Edits to an antibody Fv against a Bacillota spore coat protein

The target was a spore coat protein from Bacillota.

Target sequence (residues cited without a prefix): MNSKAQLTPHEMLELHEIIRSEALCSKKIQTTLAIVDDPDLRSFMQLSLQSKKDTLTQYQALYNQVTQQQ

Starting Fv (heavy chain H: and light chain L:, each numbered sequentially): VH: EVQLQQSGAELVRPGALVKLSCKASGFTFTLHAMHWVKQRPEQGLELIGWINPGNGNTIYDPKFQDKASITADTSSNTAYLQLSSLTSEDTAVYYCARAWVFALDYWGQGTTLTVSS VL: DIKMTQSPSSMSASLGESVTITCKASRDVSGELSWYQQKPWKSPKTLIYYAEILADGVPSRFSGSGSGQDYSLTISSLESDDTATYYCLQSYGNPPTFGSGTKLELK

This is the structural model for those sequences.
């Protein structure tokens, strides 16, 4: 019953909003690292940036899988 | 860090078959779609197709459907483009490029294919 | 296939000027639009992804905008290094398709 062959238009819009939010946040962290000097904050921001890039990679891989079926 | 190393230039005769390679390193190969792009001399970029290395599924532009075959070998982190029944129209530079966040964020150096009698 | 209409096909502009290149898709591509710079005999270089996000290492004088079917790349404060051909790519529809390119020359 809950098996879907492809995303609905609404699901696509929501997924795009999630991916866009993650991508924008990732870019903001990256540009902010250029001006942050505190080593503890820098270390946290670098880990957070890597985690967000990994999340985006997973989203893109799954997005490719579901849209390739269209 | 991320690298896409393409095979060397090819000079082949019409009617032949060629297989171009693109070896990936510095990232998880199965998580990034791999695209092949053609560029004829003094022409624009044409998307040939792409492969999802995680499941082996492919998408082709219809004009290349009977010309090109894209495969991937996850044990060697290598994508391949096979071109058949070569003609002078296949003379071009061929790029591989990986996908990330709705873009091709890393490109190989290109492989020049020359089809000459 | 989604057709990408890129304009202009070529242009000349002076150092320090601002220029805009446009791509119009035949259907809504939902921001799955990227921009590339290519210099002769070199691989394309990624400038903008997701319509508006600057790729790593790209100067901030490059910017992307747009939604739906209409997208643009703006280069402000042109430098001689900006002499190149520029392409858009949509990845919403399969197959993904490039625009025809815009050759930019500085004079």
């Amino acid at each position: 019953m809950n098996s879907k062959a492809q995303l609905t238009p609404h699901e696509m819009l929501e997924l795009h909003e999630i991916i866009r939010s993650e991508a924008l946040c990732s870019k903001k962290i990256q540009t902010t690292l250029a001006i942050v000097d505190d080593p503890d904050l820098r270390s946290f921001m670098q880990l957070s940036l890597q985690s967000k890039k990994d999340t985006l990679t997973q989203y893109q891989a799954l997005y490719n899988q579901v849209t390739q079926q269209q | 860090e991320v690298q896409l190393q393409q095979s060397g230039a090819e000079l082949v005769r019409p009617g032949a078959l060629v297989k171009l390679s693109c070896k990936a390193s510095g990232f998880t190969f199965t998580l990034h779609a791999m695209h092949w792009v053609k560029q004829r001399p003094e022409q624009g970029l044409e998307l040939i197709g792409w492969i999802n290395p995680g499941n082996g599924n492919t998408i082709y532009d219809p004009k290349f459907q009977d010309k090109a075959s894209i495969t991937a070998d996850t044990s060697s982190n290598t994508a391949y483009l096979q071109l058949s029944s070569l003609t002078s129209e296949d003379t071009a530079v061929y790029y591989c490029a990986r996908a990330w966040v709705f873009a091709l964020d890393y490109w190989g150096q290109g492989t020049t294919l020359t089809v000459s009698s | 296939d989604i057709k990408m209409t890129q304009s202009p096909s070529s242009m000349s502009a002076s150092l320090g000027e601002s220029v805009t290149i446009t791509c119009k898709a035949s259907r809504d591509v939902s921001g799955e639009l990227s921009w590339y710079q290519q210099k002769p005999w070199k691989s394309p270089k990624t400038l903008i992804y997701y319509a508006e996000i600057l790729a790593d290492g790209v100067p901030s004088r490059f910017s992307g905008s747009g939604s739906g079917q209409d997208y643009s790349l703006t280069i402000s404060s042109l430098e001689s290094d900006d002499t190149a051909t520029y392409y858009c790519l949509q990845s919403y529809g399969n197959p993904p398709t490039f625009g025809s390119g815009t050759k930019l020359e500085l004079k």

All structures here were modeled, so every effect on binding is a prediction rather than a measurement.

Round 1. The edit was H to D at position H:32, in CDR-H1, where the histidine rested against target T57. With aspartate introduced, predicted affinity fell, and the parent sequence was retained. The aspartate only grazed T57, so lost ring packing probably outweighed new contacts from H:L31 to A61 and H:N52 to Q68.

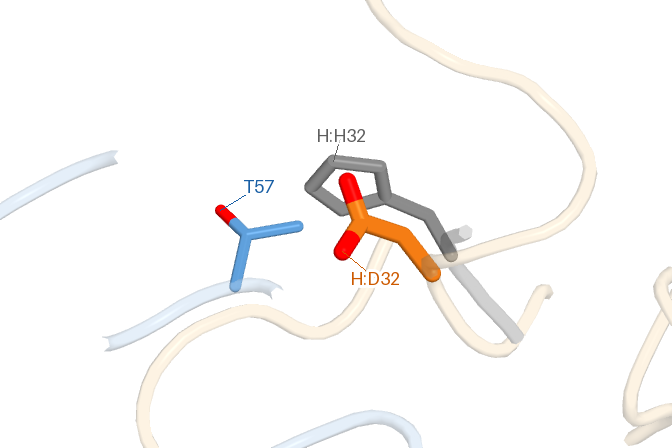
H to D at position H:32 beside target T57, with the old side chain gray, the new one orange and the target blue. The close-ups each come from a single predicted structure, whose polar contacts are dashed; the text goes by what most predictions agree on, which may be fewer bonds.

Round 2. T to Y at position H:58 replaced a CDR-H2 threonine that skimmed target Q68. The variant was dropped, as it was predicted to bind worse. The tyrosine found no lasting contact, and H:W50 lost its packing on N64, suggesting that the added bulk disturbed neighboring residues.

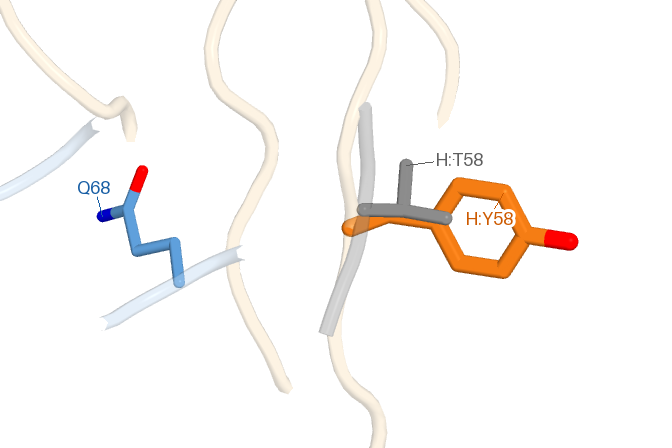
T to Y at position H:58, with target Q68.

Round 3. L to S at position H:31 changed a CDR-H1 leucine that lay against target T57. This variant's modeled affinity sank below that of the parent sequence, so leucine stayed. Serine only brushed T57 and A61, and was probably too short to cover this part of the helix.

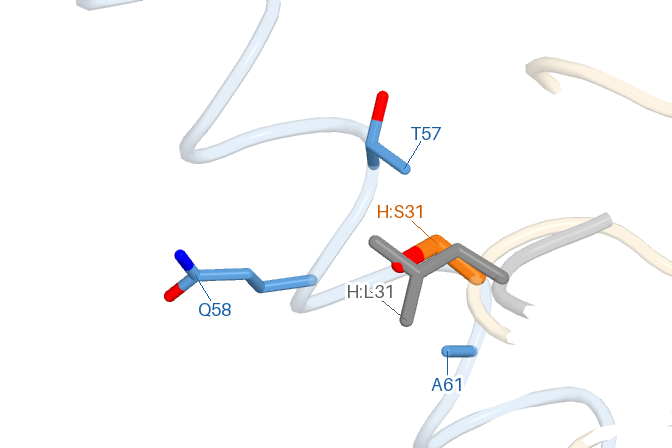
L to S at position H:31, with target T57, Q58 and A61.

Round 4. The edit was Y to E at position L:50, in CDR-L2. The tyrosine lay across target H16, I19 and R20 and hydrogen-bonded to the side chain and backbone of H16. With glutamate introduced, predicted affinity held steady, and the edit was not adopted. Glutamate kept packing and hydrogen bonding at H16 and engaged R20 through a salt bridge and a backbone hydrogen bond, while H:L31 reached A61. Losses may have canceled these gains: L:E32 gave up hydrogen bonds to H16 and Y63, and H:W50 came off N64.

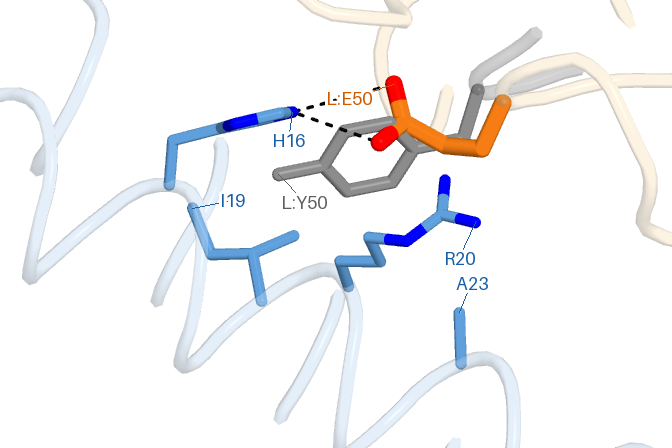
Y to E at position L:50, with target H16, I19, R20 and A23.

Round 5. F to L at position H:102 altered a CDR-H3 residue nestled among target H16, I19, Q60 and Y63. The variant was set aside, with weaker computed binding. Leucine preserved the backbone hydrogen bond to Q60 and the packing on Q60 and Y63, but no longer reached H16 or I19. The larger ring seemed necessary to span both helical segments.

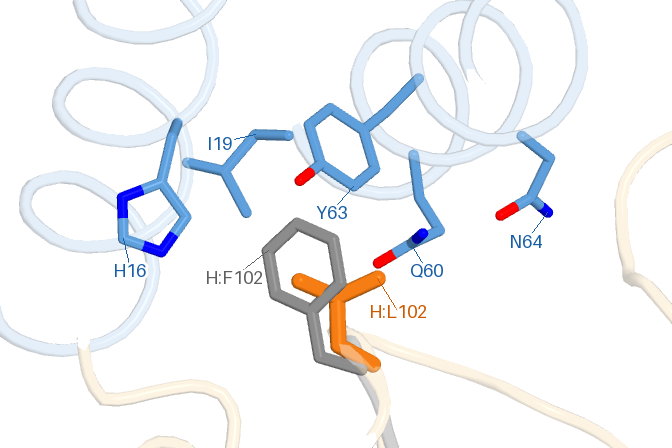
F to L at position H:102, with target H16, I19, Q60, Y63 and N64.

Round 6. Y to V at position L:50 removed the tyrosine that bonded to target H16 and covered I19 and R20. The variant's expected affinity rose above that of the parent sequence, and the edit was carried forward. Valine packed only on R20, while the L:S30 backbone gained a hydrogen bond to H16 and L:E52 settled against target L24. A smaller side chain may have let the surrounding loops fit more closely.

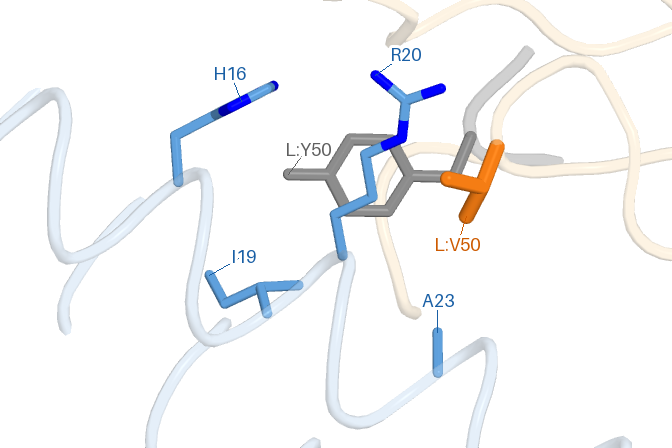
Y to V at position L:50, with target H16, I19, R20 and A23.

Round 7. The edit was A to F at position H:99, where the CDR-H3 alanine had no persistent contact with the target. With phenylalanine introduced, predicted affinity rose, and the edit joined the parent sequence. The ring lay against Q60, a target residue already held by the backbones of H:V101 and H:F102. It probably filled unused space, at the cost of contacts from H:L31 to Q58 and H:H32 to T57.

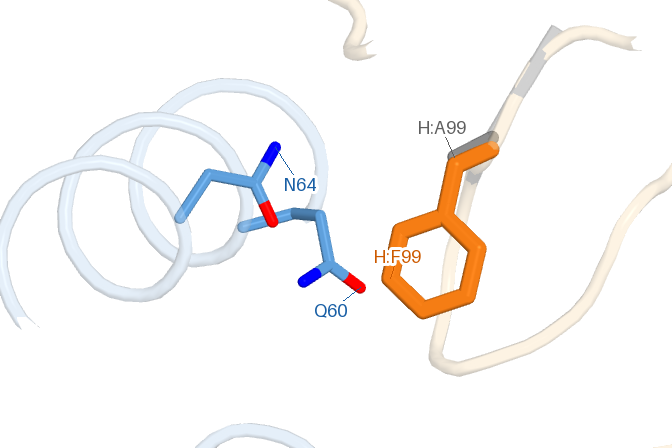
A to F at position H:99, with target Q60 and N64.

Round 8. I to L at position L:53 exchanged a CDR-L2 side chain that sat on target A23, L24 and K27. The variant brought neither gain nor loss in predicted binding, so isoleucine remained. Leucine touched the same residues, suggesting that this patch accepted either branching pattern in a nonpolar side chain.

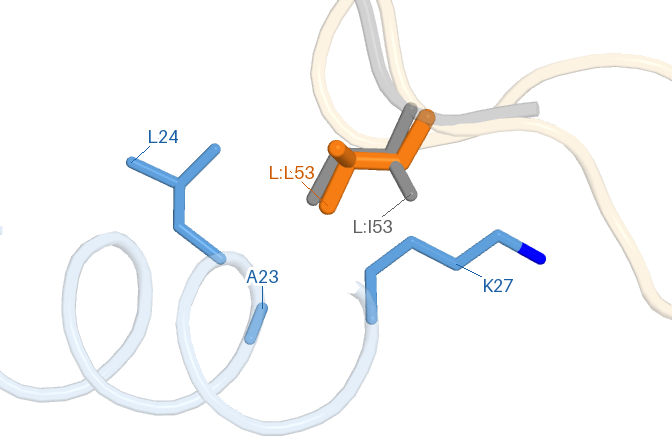
I to L at position L:53, with target A23, L24 and K27.

Round 9. Y to I at position L:92 replaced a CDR-L3 tyrosine in glancing contact with target H16 and Y63. Modeled affinity stayed about level with the parent sequence, which was kept. Isoleucine merely brushed Y63, and H:F102 lost its packing on Q60. The tyrosine had probably contributed little from the rim of the interface.

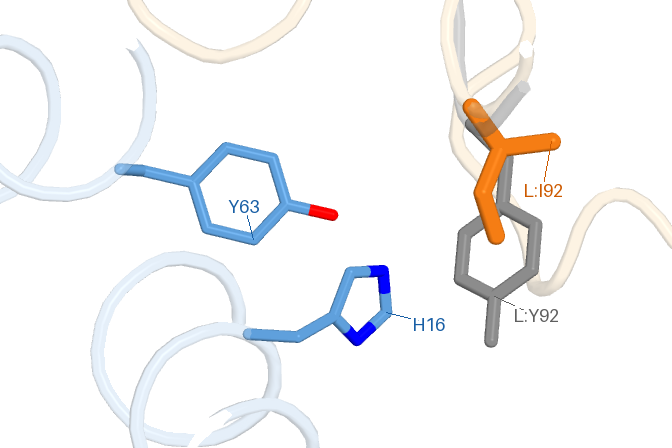
Y to I at position L:92, with target H16 and Y63.

Round 10. L to S at position H:31 was tried again, now alongside L:V50 and H:F99, with the leucine still resting on target T57. With serine introduced, predicted affinity fell sharply, and the edit was discarded. Serine again scarcely reached T57 and A61. This time H:W50 also lost N64 and Q68, and the H:N57 backbone lost its hydrogen bond to Q68. The leucine may have helped seat the heavy chain along the helix, with the CDR-H2 losses accounting for the larger penalty.

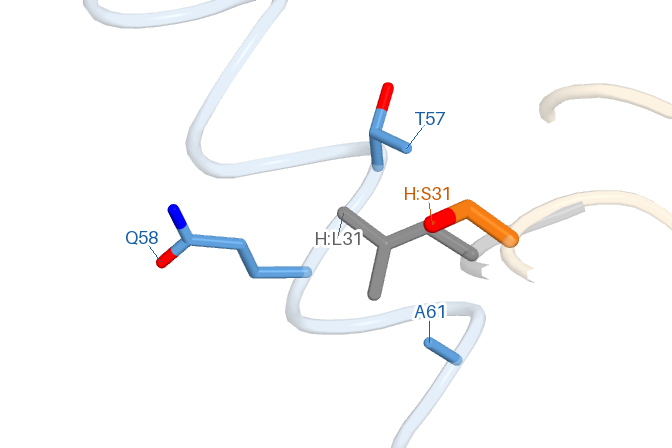
L to S at position H:31, with target T57, Q58 and A61.

Round 11. The edit was V to E at position L:50, where valine packed against target R20. The variant was a keeper, predicted to bind better, and became the parent sequence. Glutamate made a salt bridge and a backbone hydrogen bond with R20, and both packed against and hydrogen-bonded to H16. H:W50 reached T67, H:N52 bonded to Q68, and L:N94 shifted its hydrogen bond from the backbone of T67 to the side chain. The L:S30 bond to H16 and the L:E32 packing on Y63 were lost. Charge pairing probably helped, yet the same glutamate contacts had brought no gain over tyrosine in round 4. Only H:F99 distinguished the two glutamate variants, so the benefit appeared to depend on that background.

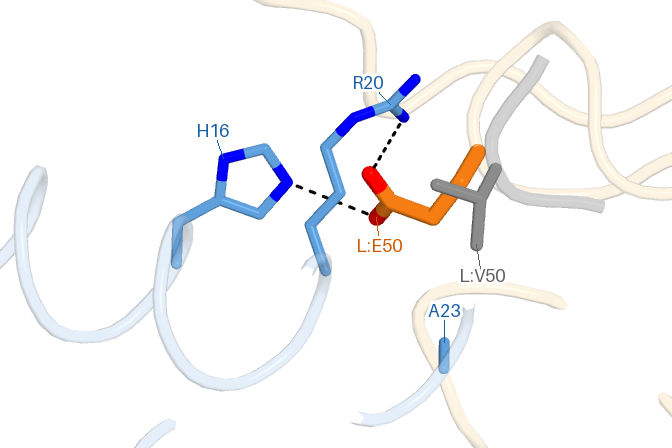
V to E at position L:50, with target H16, R20 and A23.

Round 12. I to V at position H:51 shortened a CDR-H2 residue that only just reached target Q68. The variant's expected affinity stayed near that of the parent sequence, and the edit was left behind. Valine made no stable target contact, so the missing carbon probably mattered little.

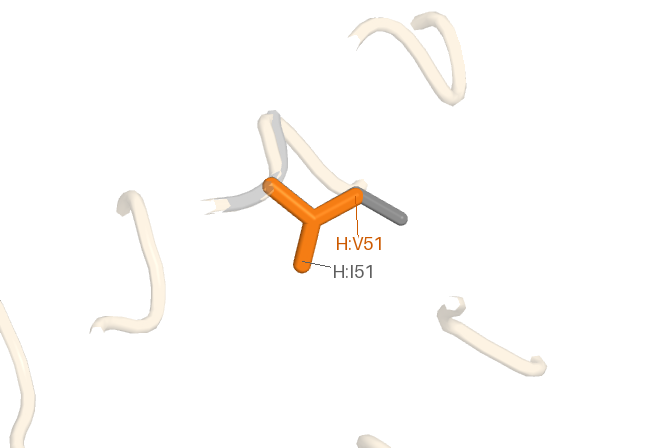
I to V at position H:51, with no target residue near enough to be drawn.

Round 13. E to T at position L:50 replaced the glutamate that engaged target H16 and R20. With threonine introduced, computed affinity fell, so glutamate stayed. Threonine only grazed R20. L:E32 regained a hydrogen bond to H16, but H:W50 lost T67, and the L:N94 bond returned to the T67 backbone. A short, neutral, polar side chain apparently could not replace glutamate's reach and charge in this background.

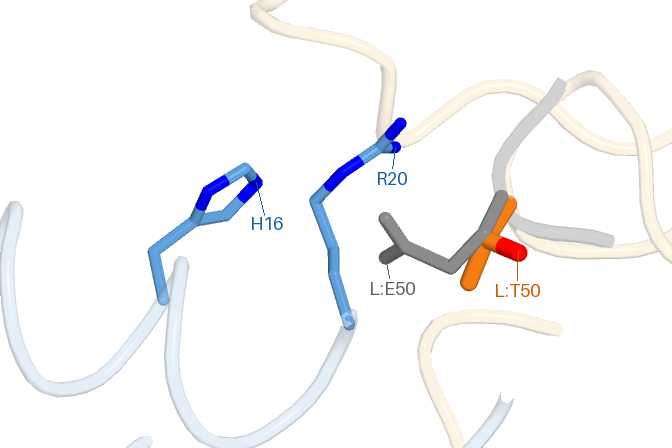
E to T at position L:50, with target H16 and R20.

Round 14. The edit was W to D at position H:100, in CDR-H3. The tryptophan covered target K53, L56 and T57 and hydrogen-bonded to T57. The variant was dropped, with far weaker predicted binding. It could not be placed reliably on the target, so its contacts were unknown. Loss of the broad indole surface was the likely cause, and any attraction between aspartate and K53 seemed insufficient to compensate.

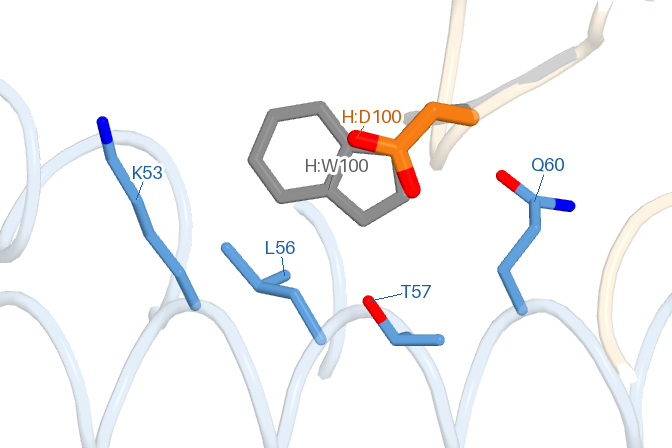
W to D at position H:100, laid onto the pose of the parent sequence, with target K53, L56, T57 and Q60.

Round 15. L to M at position H:31 exchanged the leucine, which by then lay on target T57 and A61. Modeled affinity remained about even with the parent sequence, and leucine was retained. Methionine kept both contacts and added Q58. Together with the serine results, this suggested that nonpolar bulk mattered more here than exact shape.

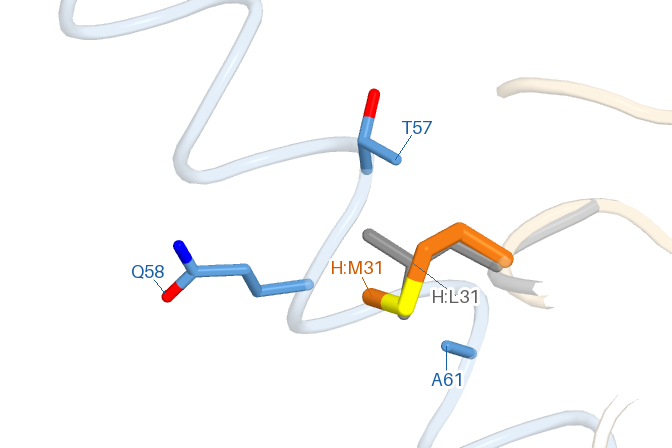
L to M at position H:31, with target T57, Q58 and A61.

Round 16. E to D at position L:52 shortened a CDR-L2 side chain that formed a salt bridge with target R20. With aspartate introduced, predicted affinity held steady, and the parent sequence stood. The salt bridge persisted, perhaps because the long, flexible arginine could reach either acid.

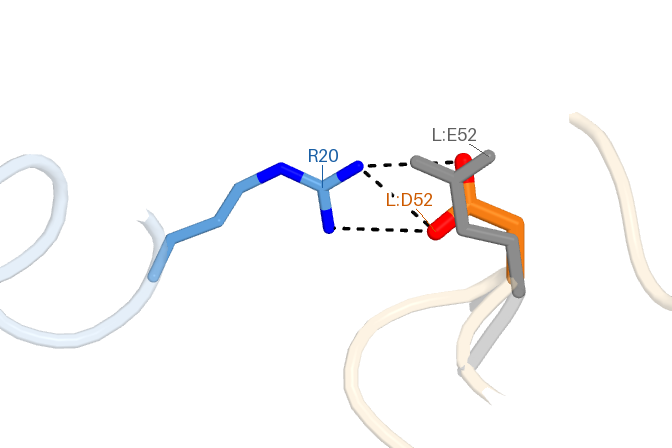
E to D at position L:52, with target R20.

The best design came from round 11. It differed from the start by A to F at position H:99 and Y to E at position L:50, the latter reached by way of valine. It was predicted to bind far better than the starting Fv, and its interface was modeled with confidence.

Final design: VH: EVQLQQSGAELVRPGALVKLSCKASGFTFTLHAMHWVKQRPEQGLELIGWINPGNGNTIYDPKFQDKASITADTSSNTAYLQLSSLTSEDTAVYYCARFWVFALDYWGQGTTLTVSS VL: DIKMTQSPSSMSASLGESVTITCKASRDVSGELSWYQQKPWKSPKTLIYEAEILADGVPSRFSGSGSGQDYSLTISSLESDDTATYYCLQSYGNPPTFGSGTKLELK

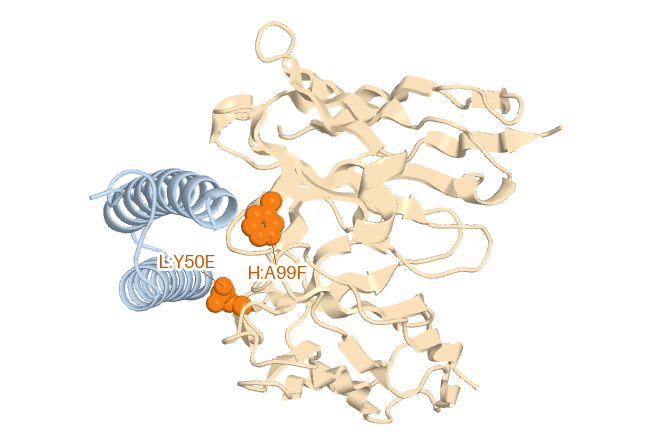
The whole final complex, with the target pale blue, the binder pale orange and the side chains that differ from the start as orange spheres.

The predictions favored an aromatic CDR-H3 at the center of this helical site: H:F99 on target Q60, H:W100 across K53, L56 and T57, and H:F102 bridging H16 and I19 to Q60 and Y63. Beside it, they favored leucine or methionine at H:31. H:W50, H:N52, H:N57, H:I59 and L:N94 held the patch formed by N64, T67 and Q68, although none was edited directly.

In CDR-L2, the models preferred glutamate at L:50, facing target H16 and R20, once H:F99 was present. They accepted either acid at L:52 and either isoleucine or leucine at L:53. They disfavored small polar or acidic replacements at H:31, H:32 and H:100, leucine at H:102, threonine at L:50 and a bulky tyrosine at H:58.